The binder covers a surface made of strands, helices and loops on a phage protein from Gammaproteobacteria, where hydrophobic side chains lie among charged ones. The binder is a 71-residue minibinder, and all edits refer to its sequence. Every structure and binding effect described here comes from computation, not experiment.

Target sequence: MKFIELRQKVLEKIKEELPDLKEVSLHPGRFNLDELKRIGTKAPAVYVSLMGTPTVKRIETGENEVYIRLAAFIVTRDERKLPKDEAALAIVESLLVVIPCQRWGLKNTSDAVNVKADNLFNGSIERKGVAMWAITWEQTLRIGEDVWGGGVLPSEVYVSEDPDNENEEDYERMA

Starting design: NGRPASEYTRAEFRPIAERLARNSRGFFLFLFGEGLTDEQLVDRMVDAMEEYARANPDDPSEELFFYLVFH

Computed backbone of the complex, before any changes:
């Protein structure tokens, strides 16, 4: 439930800070040329997605710290007095103010860091009359219970392991 | 163009991948790995394009961008 809560809080904050967007929603899961036609009718829009495979590290409290990557995809189209590329840049600028250092009102997250904006220009998108940008960032989310408060016995002390940690430890706590 | 992706060779995919990587380098490094050289990034993108074309032999090449971004 923590990933769902994080995504929902991100959407809520973006809606609050950018009230002129016609749509702010989760990425629909499947995004192709047909979907872009439908989405273009809802521009200006922002779509949020968790990207890639999260990595996990057990921390000293016994919790799992999950490193996650997120993206906000910005979709705009030409309007009578506002070209799509200018509309997209305005939204990009606003999100570059909102996203850095953000914890979304959650107690179990780190700051949003490594915030980057990229223009996703290509011929297929241009032929559909839309502009697309992505804002990408990273943050951690702590999940699980603090096991040190539960009285770990000295002979059974476990050292945190994660999927990418290949060094030094004889034991791994199950997540 | 509506040419099926399955009709493309690796040599034909490469200039497409190079243009996408040039236009949106930071984003594709985010997707494929931050430590990659430009040549390594393009190689990974071409590999993904070939995988897509094998799995979706009738799909047009215009779908390659969406596969790379949203896979």
């Amino acid at each position: 439930m923590k990933f769902i809560e994080l995504r929902q809080k991100v959407l809520e904050k973006i809606k609050e800070e950018l009230p002129d967007l016609k749509e702010v929603s989760l990425h629909p899961g499947r995004f192709n040329l047909d979907e872009l036609k439908r989405i273009g009718t809802k521009a200006p829009a922002v779509y949020v997605s968790l990207m890639g495979t999260p990595t996990v590290k057990r921390i000293e409290t016994g919790e799992n710290e999950v490193y996650i990557r997120l993206a906000a995809f910005i979709v705009t189209r030409d309007e009578r007095k506002l070209p799509k590329d200018e509309a997209a840049l305005a939204i990009v600028e606003s999100l570059l103010v909102v996203i850095p250092c953000q914890r979304w009102g959650l107690k179990n997250t780190s700051d949003a860091v490594n915030v980057k904006a990229d223009n996703l220009f290509n011929g297929s998108i241009e032929r559909k009359g839309v502009a697309m940008w992505a804002i990408t960032w990273e943050q951690t989310l702590r999940i699980g219970e603090d096991v040190w408060g539960g009285g770990v016995l000295p002979s059974e002390v476990y050292v945190s392991e994660d999927p990418d940690n290949e060094n030094e430890e004889d034991y791994e706590r199950m997540a | 163009n509506g040419r099926p992706a399955s009709e493309y060779t690796r040599a034909e995919f490469r200039p497409i991948a190079e243009r996408l990587a040039r236009n949106s380098r930071g984003f594709f490094l985010f997707l494929f790995g931050e430590g990659l050289t430009d040549e390594q990034l393009v190689d990974r993108m071409v590999d993904a394009m070939e995988e897509y074309a094998r799995a979706n032999p009738d799909d047009p090449s215009e779908e390659l961008f969406f596969y790379l971004v949203f896979h």

Is predicted binding worse or better with L20M, A55E, N56Y and E63M? In the binder, Leu20 grazes target Asn122, Glu63 rests on target Leu33, and Ala55 and Asn56 make no steady contact.

Better, and this becomes the working design. Met63 reaches target Asn32, Leu33 and Leu36, while Glu55 forms a salt bridge with target Arg30, which Tyr56 brushes. Met20 still only grazes. Methionine plausibly suits the leucines better than glutamate does, though the new charge pair may also help.

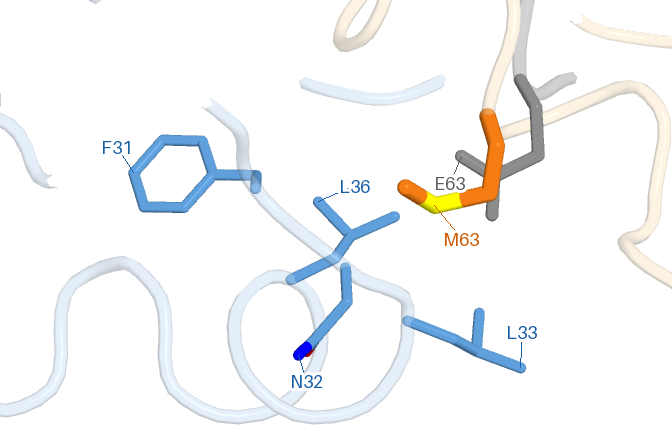
E63M beside target Phe31, Asn32, Leu33 and Leu36, with the old side chain gray, the new one orange and target residues blue. Throughout, dashed lines are the polar contacts of just the one model drawn; only those that persist from model to model count as bonds in the text.

Are F32L, E55R, Y56F and F65L expected to gain affinity? Binder Phe32 has no steady partner, Glu55 and Tyr56 meet target Arg30, and Phe65 lies against target Leu120, Asn122 and Ile125.

No, predicted affinity drops sharply. The binder shifts, putting Phe56 on target Leu33 and Leu36, and Leu65 on target Leu120, Phe121 and Met132. The bridge to target Arg30 disappears, as expected when arginine replaces its acidic partner, and two backbone hydrogen bonds go too.

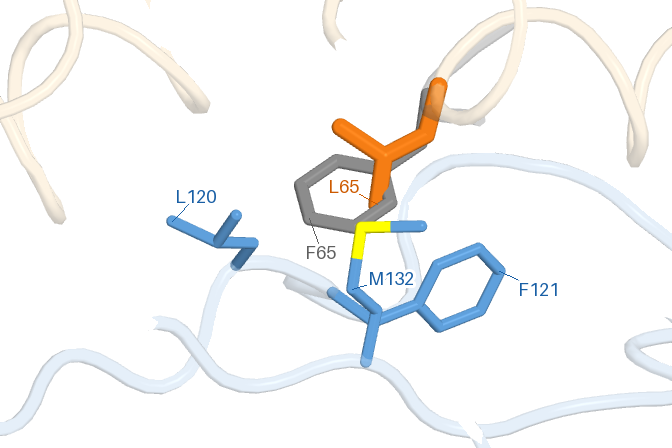
F65L near target Leu120, Phe121 and Met132, with the old binder laid onto the new pose.

Do L31K, D47E and H71S strengthen the modelled hold on the target? Binder Leu31 skims target Met51 and Arg69, His71 skims target Gly29 and Arg30, and Asp47 has no steady contact.

Yes, predicted binding strengthens, and all three are kept. Lys31 settles against target Met51, probably through its hydrocarbon stem, while Ser71 just brushes target Gly29 and Glu47 stays out of contact. These small differences do not clearly explain the gain.

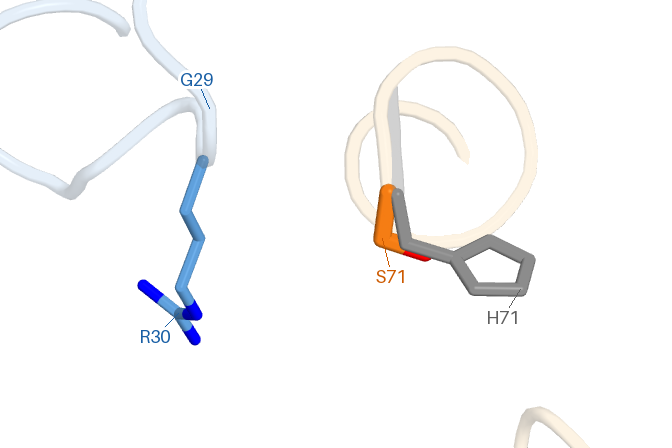
H71S beside target Gly29 and Arg30.

Is the binder predicted to bind better with P60A, E62Y, V69A and F70L? Its Pro60 touches target Leu33, and Glu62 touches target Leu36 and pairs with Lys128. Val69 and Phe70 share target Phe73, with Phe70 also covering target His27, Phe31 and Met132.

No, far worse. The binder repositions, Ala60 and Tyr62 have no steady partners, and Ala69 hardly reaches the target. Leu70 trades target His27 for Leu36 and Ile39. Smaller side chains and a lost salt bridge likely loosen the last helix's fit.

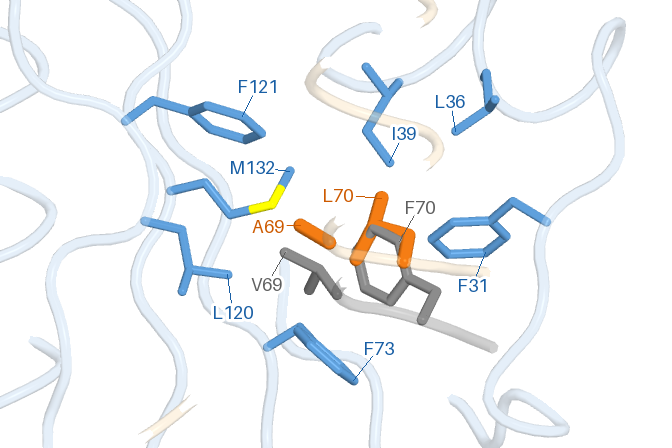
F70L and V69A among target Phe31, Leu36, Ile39, Phe73 and Leu120.

What happens to computed affinity with F27K, Y56D and D59K? Binder Phe27 nestles among target Met51, Phe73, Asp118, Leu120, Ala134 and Thr136. Tyr56 leans on target Arg30, and Asp59 forms a salt bridge with it.

It falls steeply, and no reliable complex emerges. Lys27 would bring charge into a largely hydrophobic patch, while Lys59 would put a positive charge near the target's arginine.

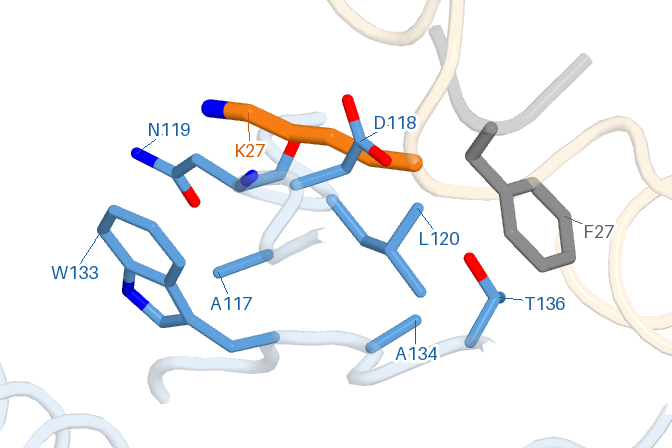
F27K on the earlier pose, near target Asp118, Leu120, Ala134 and Thr136.

Is modelled binding worse or better with F27M, K31D and V69W? Binder Phe27 occupies that same patch, Lys31 touches target Met51, and Val69 touches target Phe73.

Much worse, with the binder's placement uncertain. Methionine is hydrophobic but lacks a flat ring, aspartate lacks lysine's long stem, and tryptophan may crowd valine's space. Any of these could be responsible.

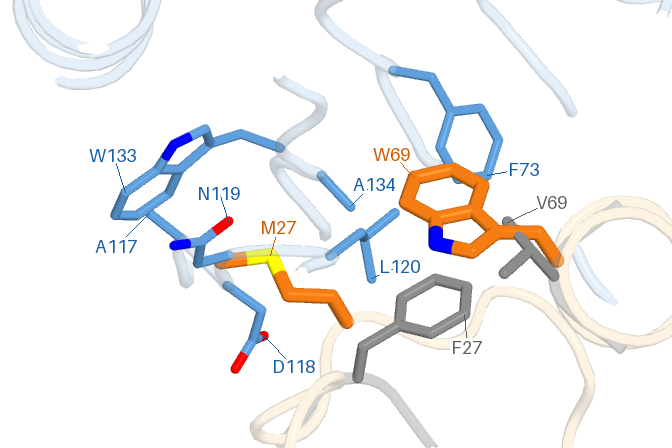
F27M and V69W on the earlier pose, near target Phe73, Leu120 and Ala134.

Do F30Q, E62F and F65T bring a predicted gain in affinity? Binder Phe30 covers target Met51, Arg69 and Thr136, and its backbone hydrogen-bonds to Arg69. Glu62 pairs with target Lys128, and Phe65 meets target Leu120, Asn122, Ile125 and Met132.

No, they bring a large loss and no dependable binding position. Two contacting rings give way to polar groups and a salt bridge loses its acid, probably sacrificing both packing and charge attraction.

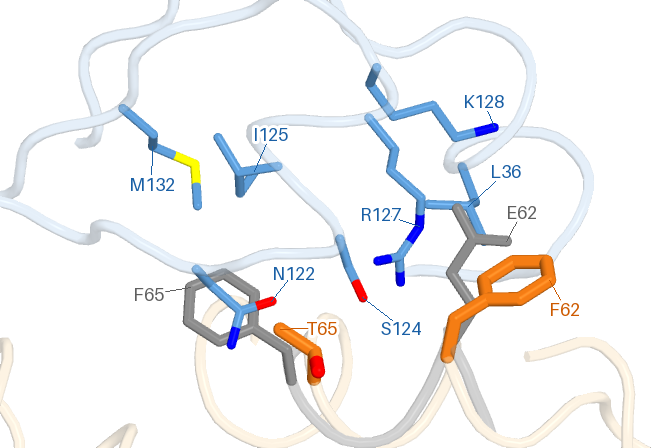
F65T and E62F on the earlier pose, near target Asn122, Ile125, Lys128 and Met132.

Are S24N, Y52F and D59S expected to tighten the binder's grip? Its Ser24 hydrogen-bonds to the backbone of target Asn119, Tyr52 grazes target Arg30, and Asp59 pairs with that arginine.

Yes, predicted binding is stronger, and this is now the working design. Asn24 bonds to the backbone of target Phe121, and Ser59 to that of target Phe31. Binder Phe52, Tyr56 and Tyr67 gather around that same Phe31, while Glu62 switches from target Lys128 to Arg127. Enclosing the target's ring may outweigh the lost bridge to Arg30.

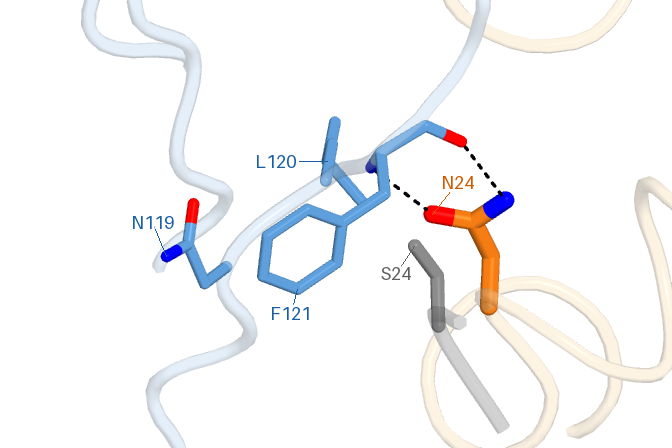
S24N beside target Asn119, Leu120 and Phe121.

Does the binder bind better in the model with N24Y, K31F and F66I? Its Asn24 bonds to target Phe121, Lys31 touches target Met51, and Phe66 spans target Leu36, Ile39, Ser124, Ile125, Lys128 and Met132.

No, much worse, and the complex cannot be placed with confidence. Isoleucine may be too small for so broad a site, and tyrosine too long to keep asparagine's hydrogen bond.

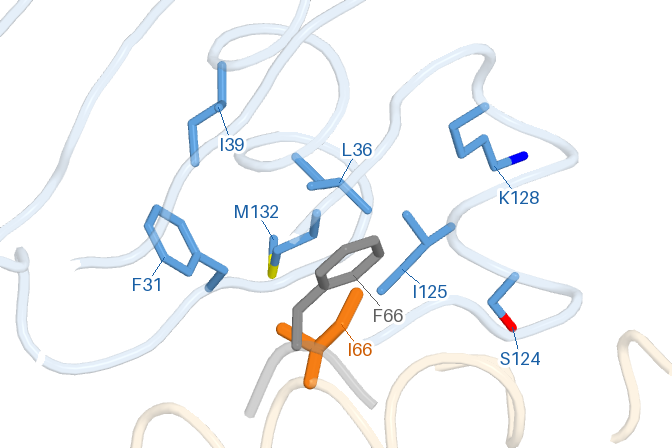
F66I among target Leu36, Ile39, Ile125 and Met132.

What happens to predicted affinity with M20F, F27I and S71V? Binder Met20 grazes target Asn122, Phe27 fills its patch, and Ser71 now touches target Phe31.

It falls. Ile27 keeps target Phe73, Leu120 and Ala134 but loses Met51, Asp118 and Thr136, suggesting that it underfills the site. Phe20 still only grazes, Val71 meets target Arg30, and binder Tyr56 and Tyr67 leave target Phe31, which may add to the cost.

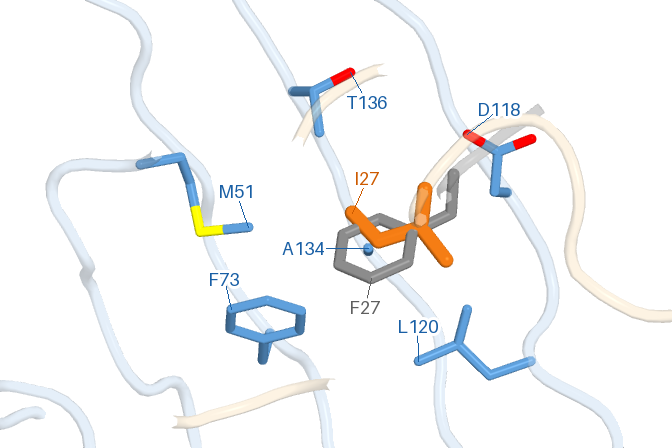
F27I among target Met51, Phe73, Leu120, Ala134 and Thr136.

Is computed binding worse or better with P15A, N23R and S59D? Binder Pro15 has no steady contact, Asn23 brushes target Phe121, and Ser59 bonds to the backbone of target Phe31.

Worse. Arg23 lies more fully against target Phe121, but Ala15 and Asp59 have no steady partners, so aspartate's earlier salt bridge does not return. Binder Glu62 also loses its bridge to target Arg127. The missing polar links probably outweigh the added packing.

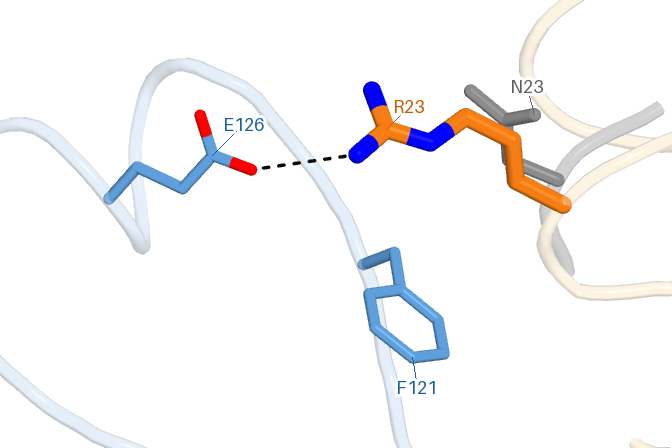
N23R near target Phe121 and Glu126.

Are F30Y, Y56T, P60F and Y67V predicted to raise affinity? Binder Phe30 covers target Met51, Arg69 and Thr136, and Pro60 touches target Leu33. Tyr56 and Tyr67 flank target Phe31, with Tyr56 also bonding to the backbone of target Gly29.

No, the predicted loss is large, with no trustworthy arrangement. Shortening both tyrosines would likely uncover target Phe31, so the hydroxyl added at binder position 30 cannot be singled out.

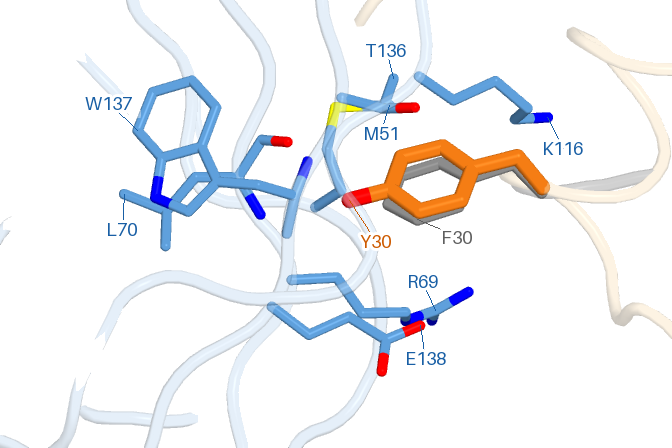
F30Y on the earlier pose, near target Met51, Arg69 and Thr136.

Do P60M, E62Y and M63F strengthen the computed hold? Binder Pro60 touches target Leu33, Glu62 pairs with target Arg127 and bonds through its backbone to Ser124, and Met63 fits among target Phe31, Glu35, Leu36 and Ile39.

No, predicted binding gets far weaker and the docking is uncertain. Tyrosine cannot form the salt bridge, and a rigid ring may fit poorly where methionine bends.

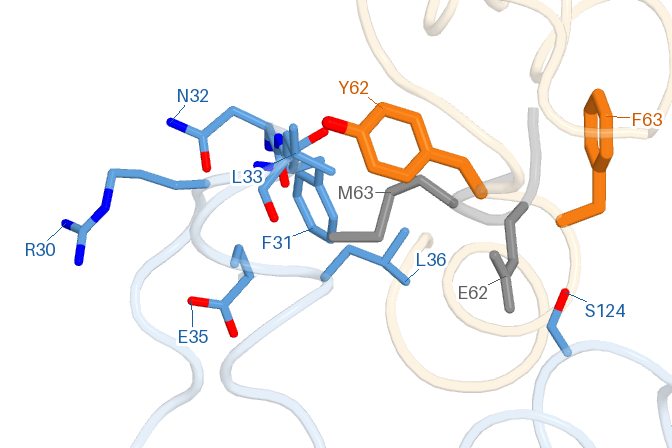
M63F and E62Y on the earlier pose, near target Phe31, Glu35, Leu36 and Ser124.

Is the binder expected to bind better with F27V, S59D and F65W? Its Phe27 sits in the patch around target Phe73, Ser59 bonds to target Phe31, and Phe65 rests on target Asn122 and Ile125.

No, far worse, without a credible bound position. Valine would presumably fill the patch even less than isoleucine, while aspartate may forfeit the hydrogen bond and tryptophan may be too bulky.

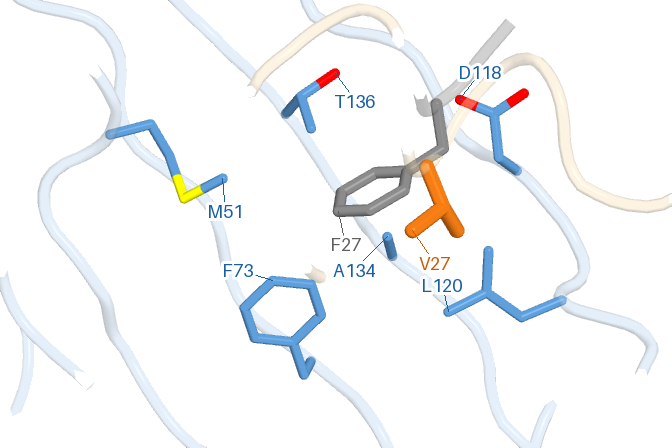
F27V on the earlier pose, among target Met51, Phe73, Leu120 and Ala134.

What happens to modelled affinity with F52M, E62Y and F65V? Binder Phe52 touches target Phe31, Glu62 pairs with target Arg127, and Phe65 meets target Asn122 and Ile125.

It plunges, leaving the binder's position unresolved. Giving up two contacting rings and a salt bridge probably weakens neighbouring parts of the interface together.

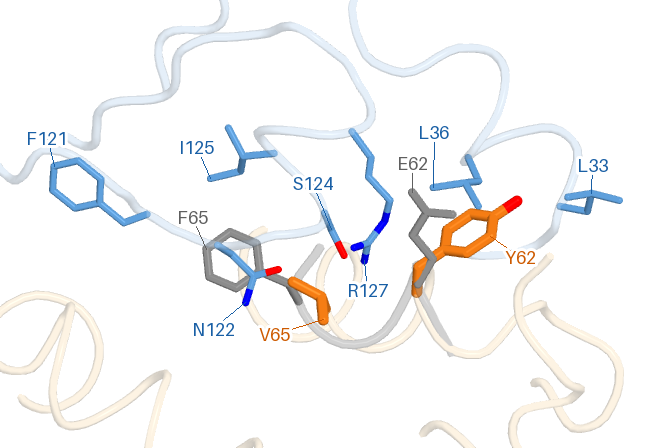
E62Y and F65V on the earlier pose, near target Leu36, Asn122, Ile125 and Arg127.

The best design overall comes from the eighth trial, combining L20M, S24N, L31K, D47E, Y52F, A55E, N56Y, D59S, E63M and H71S. It is predicted to bind far better than the start, with a confidently modelled interface.

Final design: NGRPASEYTRAEFRPIAERMARNNRGFFLFKFGEGLTDEQLVDRMVEAMEEFAREYPDSPSEMLFFYLVFS

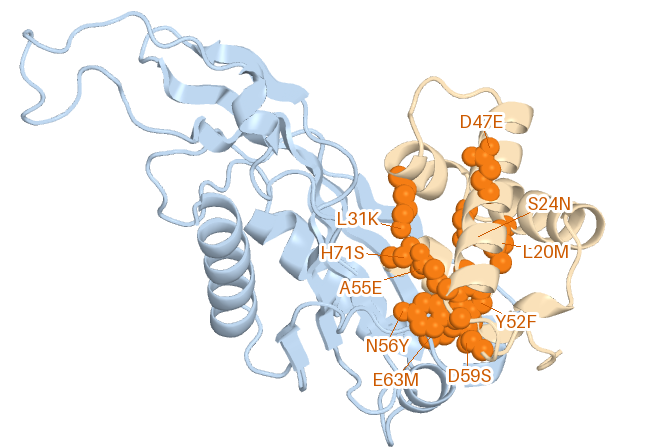
The final complex, with the target pale blue, the binder pale orange and side chains that differ from the start as orange spheres.

What does this target want from a binder? Because edits came in groups, each preference is an inference. The predictions favor phenylalanine at binder positions 27 and 30, on the strands bearing target Met51, Phe73 and Thr136, and at 65, 66 and 70, across the surface from target Ile125 to Phe31. They favor aromatic rings at 52, 56 and 67 around target Phe31, flexible methionine at 63 against target Leu36, and compact Pro60 and Val69. Binder Asn24 and Ser59 supply hydrogen bonds to the target's backbone, and Glu62 supplies an acid for target Arg127 or Lys128.

The predictions argue against replacing the central phenylalanines, even with other hydrophobic residues, against putting a ring at binder position 62, and against uncovering target Phe31.